Designing a minibinder for POP5

The target is ribonuclease P/MRP protein subunit POP5 from Dothideomycetes.

Target sequence: MVRLKHRYLLVNILYPSNGSVLVHAQDEEVNNFLRIHAPSPPKFDERSLVMLIRNSVSEMFGDYGVGKVSGSLKVVYFSAATSSAIIRVSREHVRLVWAALTFVTHLPKAFGTPCVIHVVRNSGTIRLAESEAIKRARDLVRRARASNQRDGLEQVLKNAVQAEERESATMSVDEELTSGDE

Starting binder: SLEEMIEEYEAMIEELEEEMEEIDEMMEEAEDDDDEEAMEELEKKRLKILKAINENYYAILLLLS

The predicted pose of the binder on its target:
């Protein structure tokens, strides 16, 4: 038997209907991260995700597609708090699973929530997928901290410019009034 | 205070990263020993640490938002 080689898909689950999906962070990538990692429903777990994928494969490719992926498909990592997962599948069938993930528009009917599943990275090892997840989270925190510091400085500068503009406008009015008094 | 809370999460992440390094060292030893049972247990521990690290980063992002 030929040794089965796997691919690991790092995915984020977005919930567009979570109302106030915009957060105070001004960095668009930080905002997208928080939207992407909005918590999944408490009862939505690894098994629910496996079934969601299998059902999507069935809709797109029929029983044939399900038969192809069933032997290798596994959710090896899932975090409801960050709405992220790592999905293992054979190299031969990873494109079927990727298409099925893109085809998903809702969580299972028990939850009913609209969602989008974004494939962040396709890697040959679980370690690369894990490292990518950590790196992305770390980079976003660094950017968010820098953005908050910059926003404070920008507000101070805006206040100074506005004060200067008001002083210029006041001086113009005062000069006009002084000249008129003559 | 907000900064104190962020520092607590960052300290936890540092501790978790140290634990992950220890796990990686043990995995290297288990691989050298061809100990598949130990490797499987260590992989499970590594994934739990990964989850904790990412959830701590997410908590920091929520505080900064």

Every structure here is computed, as is every verdict on whether binding rises, falls or holds; nothing is measured.

1. The starting binder is our first parent, the design each mutant must beat. Its Tyr58, on helix 2, packs against the target's Phe33, Leu34, His37 and Thr82 and hydrogen-bonds to the His37 backbone. Which way does affinity move with tryptophan in place of Tyr58? Prediction: It stays about level. The larger ring loses Leu34 and the hydrogen bond but keeps the other contacts, suggesting that either aromatic fits. The parent stands.

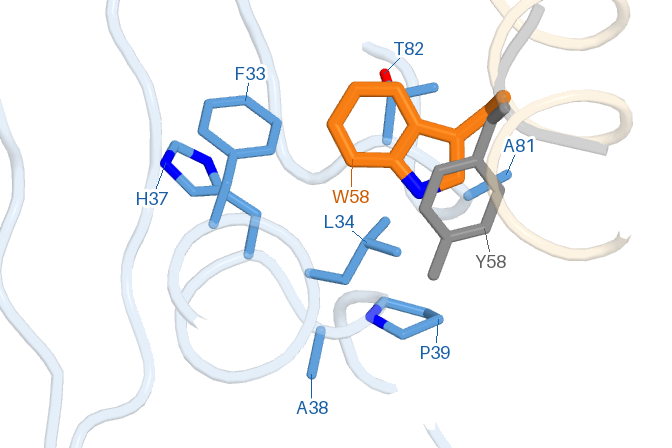
Tryptophan in place of Tyr58 near the target's Phe33, His37 and Thr82, with the old side chain gray, the new one orange and target residues blue. Here and below, any dashes link polar atoms that lie close in one sampled model; only those that persist from model to model count as bonds in the text.

2. The binder's last residue, Ser65, only grazes the target's Val23, His24, Ala25 and Leu34. What does alanine in place of Ser65 do to target engagement? Prediction: Probably nothing. Alanine just brushes Leu34, and the missing hydroxyl apparently contributes little. We keep serine.

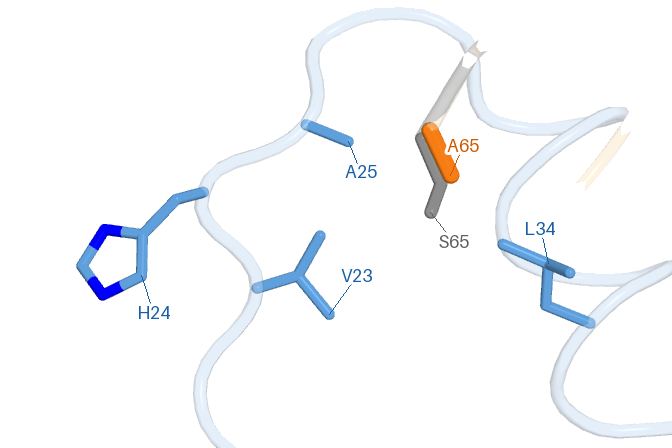
Alanine in place of Ser65, with the target's Val23, His24, Ala25 and Leu34.

3. Is arginine in place of that same loosely held Ser65 harmful or helpful to the complex? Prediction: Neither. Despite its reach and charge, arginine finds no partner beyond a faint touch on the target's Leu34. Serine stays.

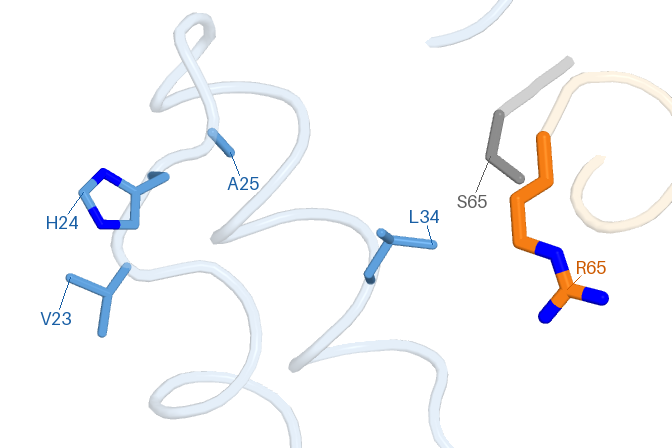
Arginine in place of Ser65, with the target's Val23, His24, Ala25 and Leu34.

4. Late in helix 2, Leu61 packs against the target's Phe33, Leu140 and Val141, and Leu62 against its Leu34. Are alanine in place of Leu61 and tyrosine in place of Leu62 worth having? Prediction: Probably, yes; binding is expected to improve. Ala61 retains only Leu140, while Tyr62 still covers Leu34. The binder's Tyr58 trades Phe33 for the target's Ala137 and Leu140, and the binder's Glu3 and Ile53 lose their contacts. Perhaps the smaller residue lets the helix settle differently, though neither replacement can be credited alone. This mutant becomes the parent.

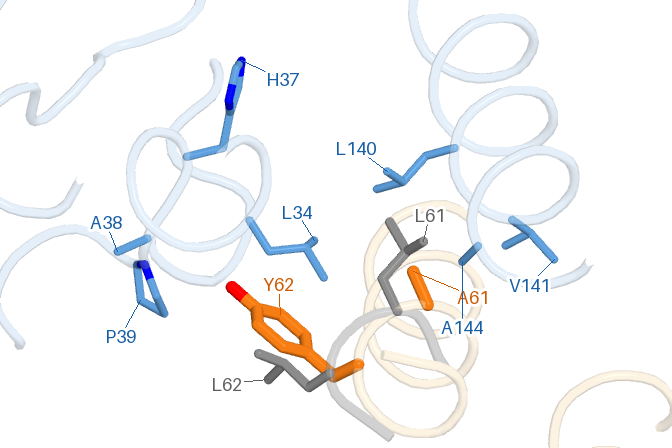
Alanine in place of Leu61 and tyrosine in place of Leu62, with the target's Leu34, His37, Leu140 and Val141.

5. Leu2, on helix 1, has no lasting target contact, and Glu36, on helix 2, only skims the target's Met1. Where does affinity go with arginine in place of Leu2 and aspartate in place of Glu36? Prediction: Essentially nowhere. Neither new residue holds on to the target, likely because both lie outside the binding surface. Neither is kept.

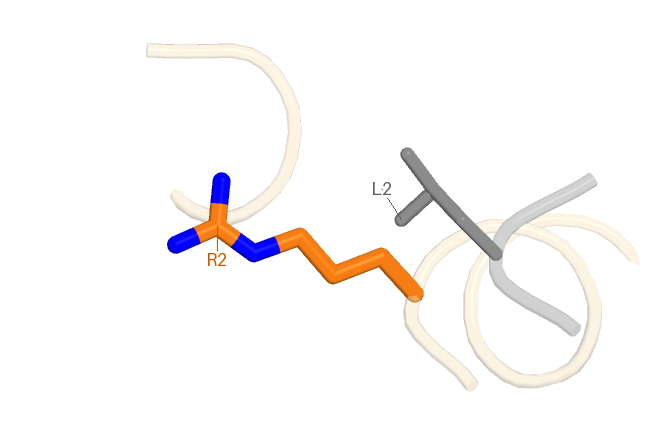
Arginine in place of Leu2, with no target residue near enough to draw.

6. Asn54, on helix 2, hydrogen-bonds to Tyr77 on a target strand. What follows for engagement from arginine in place of Asn54? Prediction: Probably stronger engagement. Arginine keeps the Tyr77 bond, adds bonds to the target's Ser84 and Ala133 backbone, and packs on Ala133. The binder's Tyr62 also gains a bond to the target's Leu34 backbone. A long side chain ending in several hydrogen-bond donors seems well suited to bridging the target's strands and helix. Arg54 joins the parent.

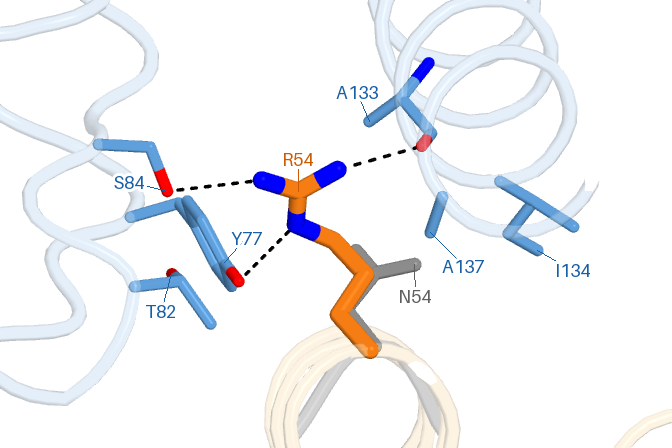
Arginine in place of Asn54, with the target's Tyr77, Ser84 and Ala133.

7. Leu47, on helix 2, packs against the target's Tyr77, Ile126 and Glu130, while Arg54 makes the bridge just described. Do valine in place of Leu47 and phenylalanine in place of Arg54 help or harm the complex? Prediction: They harm it greatly. Val47 reaches only Tyr77. Phe54 packs on the target's Thr82, Ala133 and Ile134 without hydrogen bonding, and the binder's Glu55 loses its bond to the target's Ser79. Reduced packing at 47 or a bulky ring among polar groups could be responsible, despite some new contacts elsewhere. Both are discarded.

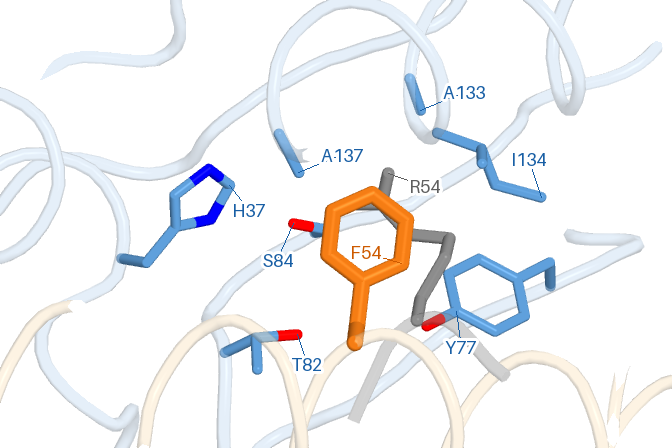
Phenylalanine in place of Arg54, with the target's Tyr77, Thr82, Ser84, Ala133 and Ile134.

8. The binder's Glu37, on helix 2, makes no persistent target contact, and Ser65 now brushes the target's Asn31 and Leu34. Is it worth putting aspartate in place of Glu37 and alanine in place of Ser65? Prediction: Not for binding; no change is expected. Asp37 remains unengaged and Ala65 makes the same faint contacts as serine. The parent stands.

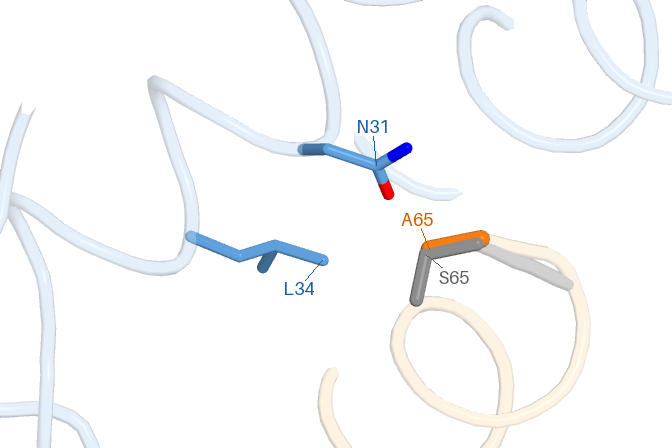
Alanine in place of Ser65, with the target's Asn31 and Leu34.

9. Ala61 now rests against the target's Leu34 and Leu140. Leu64, ending helix 2, packs on the target's Ala144, Arg145 and Asn148, with a backbone hydrogen bond to Asn148. Which way does affinity move with glutamate in place of Ala61 and isoleucine in place of Leu64? Prediction: Downward. Glu61 hydrogen-bonds to the target's His37 but brings charge against Leu140. Ile64 keeps the packing without the backbone bond, and the binder's Tyr62 lets go of Leu34. A carboxylate in a greasy patch is a plausible cause, though isoleucine may contribute. Neither is kept.

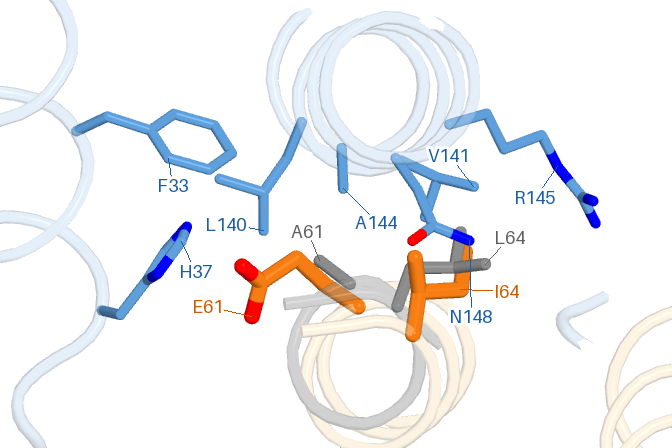
Glutamate in place of Ala61 and isoleucine in place of Leu64, with the target's His37, Leu140, Ala144, Arg145 and Asn148.

10. Arg54 links the target's Tyr77, Ser84 and Ala133, and Leu64 lies against its Ala144, Arg145 and Asn148. What do lysine in place of Arg54 and phenylalanine in place of Leu64 mean for engagement? Prediction: Probably much weaker engagement. Lys54 bonds to Ser84 and packs on the target's Thr82, but loses Tyr77 and Ala133. The binder's Leu47 also leaves Tyr77. Phe64 keeps leucine's packing partners, without the backbone bond. Positive charge alone may not substitute for arginine's shape, although the effects are entangled. We retain the parent.

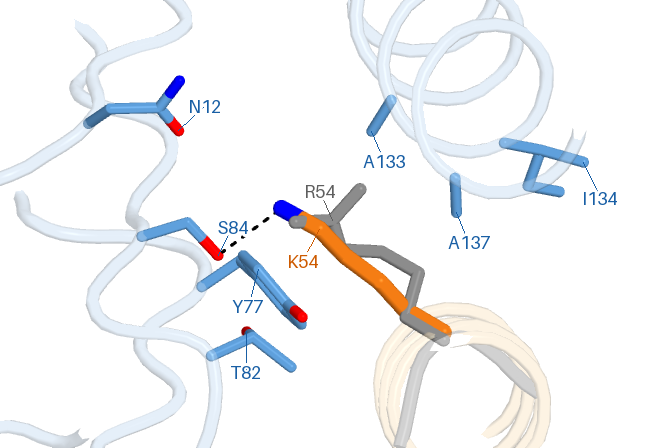
Lysine in place of Arg54, with the target's Tyr77, Thr82, Ser84 and Ala133.

11. Asp24, on helix 1, forms a salt bridge with the target's Arg127, and Arg54 still bonds to its Tyr77, Ser84 and Ala133. Are leucine in place of Asp24 and alanine in place of Arg54 harmful or helpful? Prediction: Neither; roughly neutral. Both new residues barely reach the target, and the binder's Tyr62 gains a bond to the target's His37 backbone. The contacts do not explain this tolerance. Losing arginine's bonds therefore seems insufficient to account for mutants 7 and 10; a poorly fitting occupant may cost more than a small one. The parent stands.

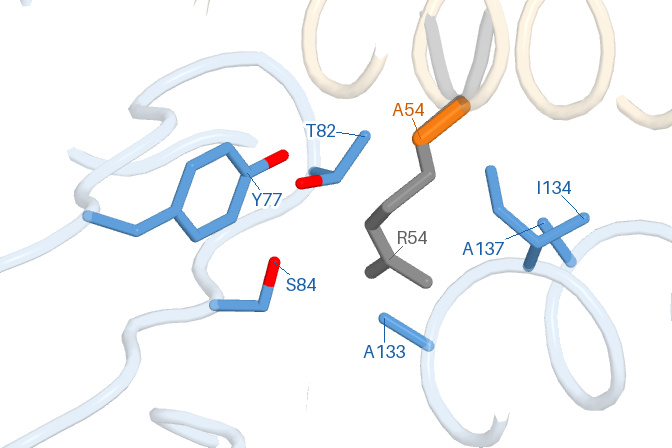
Alanine in place of Arg54, with the target's Tyr77, Thr82, Ile134 and Ala137.

12. Asp24 pairs with the target's Arg127, and Leu47 sits among its Tyr77, Ile126 and Glu130. Would glutamine in place of Asp24 and tyrosine in place of Leu47 pay off? Prediction: Not in binding, which should stay similar. Gln24 packs on Arg127, while the binder's Glu28 takes over the salt bridge. Tyr47 packs on the target's Glu46, Val76 and Tyr77, and hydrogen-bonds to Glu46 and the Phe78 backbone. Gains and losses seem to cancel, and neither replacement is kept.

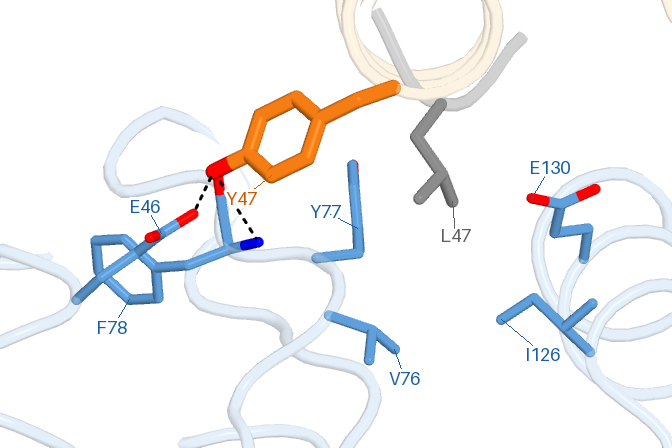
Tyrosine in place of Leu47, with the target's Glu46, Val76, Tyr77 and Phe78.

13. Leu64 packs on the target's Ala144, Arg145 and Asn148, and Ser65 grazes its Asn31 and Leu34. Where does affinity go with phenylalanine in place of Leu64 and methionine in place of Ser65? Prediction: It stays put. Phe64 again keeps the packing and loses the backbone bond, while Met65 settles against Asn31 and Leu34. This points to lysine as the problem in mutant 10, unless methionine compensates here. The parent is unchanged.

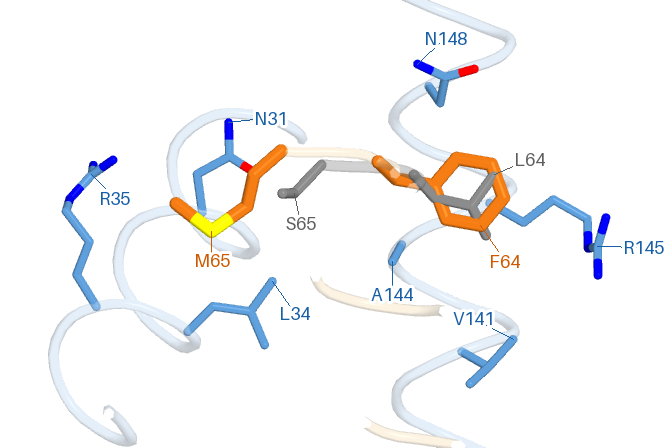
Phenylalanine in place of Leu64 and methionine in place of Ser65, with the target's Asn31, Leu34, Ala144, Arg145 and Asn148.

14. In this parent, neither Met20 on helix 1 nor Glu43 on helix 2 touches the target consistently. How does engagement respond to tyrosine in place of Met20 and glutamine in place of Glu43? Prediction: It probably strengthens. Tyr20 packs on the target's Arg127 and Ile134, Gln43 packs on its Ile126, and both hydrogen-bond to its Glu130. Neutral donors likely suit that carboxylate, and removing Glu43 may ease repulsion. The pair shares the credit and enters the parent.

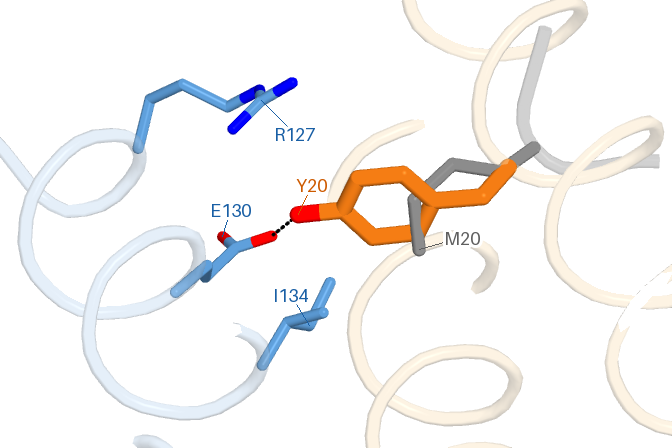
Tyrosine in place of Met20, with the target's Arg127, Glu130 and Ile134.

15. On helix 1, Glu10 and Glu17 form salt bridges with the target's Arg145 and Arg138, respectively. Do glutamine in place of Glu10 and lysine in place of Glu17 hurt or help? Prediction: Neither, appreciably. Both bridges vanish, Lys17 puts a like charge near Arg138, and the binder's Tyr57 loses its bond to that arginine. Perhaps water already competes well for these charges. The glutamates stay.

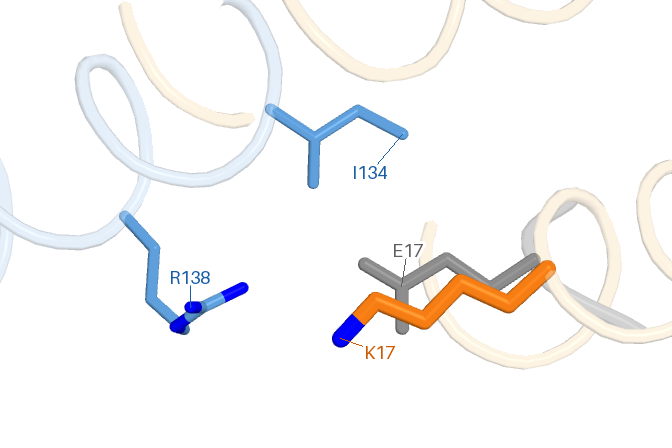
Lysine in place of Glu17, with the target's Ile134 and Arg138.

16. Leu47 contacts the target's Tyr77, Ile126 and Glu130, while Ser65 hardly meets its Asn31 and Leu34. Are isoleucine in place of Leu47 and threonine in place of Ser65 worthwhile? Prediction: Not for binding; little change is expected. Ile47 gives up Ile126. Thr65 packs on the target's Val30, Asn31 and Leu34 and hydrogen-bonds to Asn31, but contacts at a mobile chain end may count for little. We keep the parent.

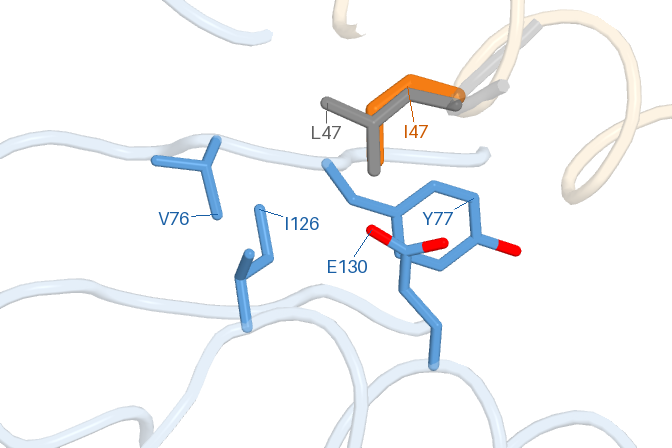
Isoleucine in place of Leu47, with the target's Tyr77, Ile126 and Glu130.

17. Glu55, on helix 2, hydrogen-bonds to the target's Ser79 and packs on its Ala81. Which way does affinity move with aspartate in place of Glu55? Prediction: Neither way. The shorter acid keeps the bond and loses the packing, which appears dispensable. Glutamate remains.

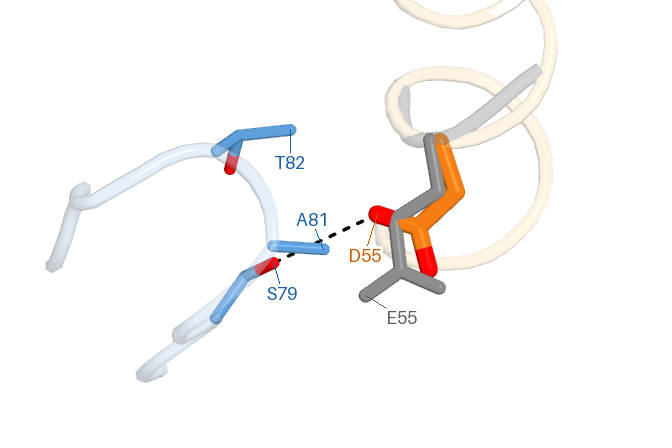
Aspartate in place of Glu55, with the target's Ser79, Ala81 and Thr82.

The best design is mutant 14, carrying Tyr20, Gln43, Arg54, Ala61 and Tyr62. It is predicted to bind far better than the starting binder, through a confidently modelled interface.

Final binder: SLEEMIEEYEAMIEELEEEYEEIDEMMEEAEDDDDEEAMEELQKKRLKILKAIRENYYAIAYLLS

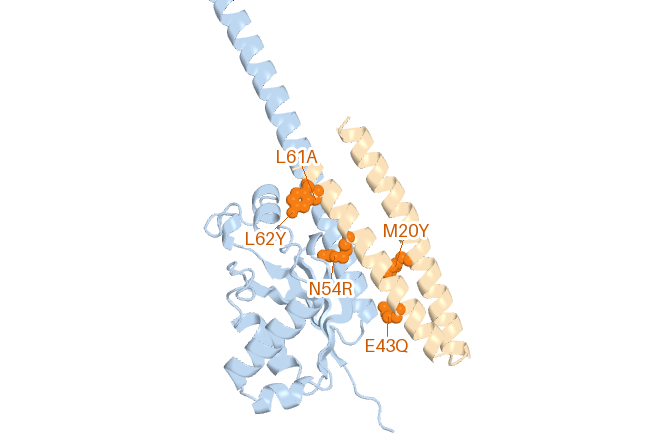
The final complex, with the target pale blue, the binder pale orange and side chains that differ from the start as orange spheres.

What does this target want? The predictions favor a binder whose helix 2 carries most of the interface, with hydrophobic or aromatic side chains at 47, 50, 57, 58, 60 and 64. These cover the target's Tyr77 and its helix from Ile126 to Asn148, although 50, 57 and 60 were never varied. The favored additions are arginine at 54 to reach the target's Tyr77, Ser84 and Ala133; a small Ala61 paired with Tyr62 against its Leu140 and Leu34; and the neutral donors Tyr20 and Gln43 around its Glu130. The helix 1 salt bridges and position 65 appear forgiving. The combinations to avoid, on these predictions, are phenylalanine at 54 with valine at 47, lysine at 54 with phenylalanine at 64, and glutamate at 61 with isoleucine at 64.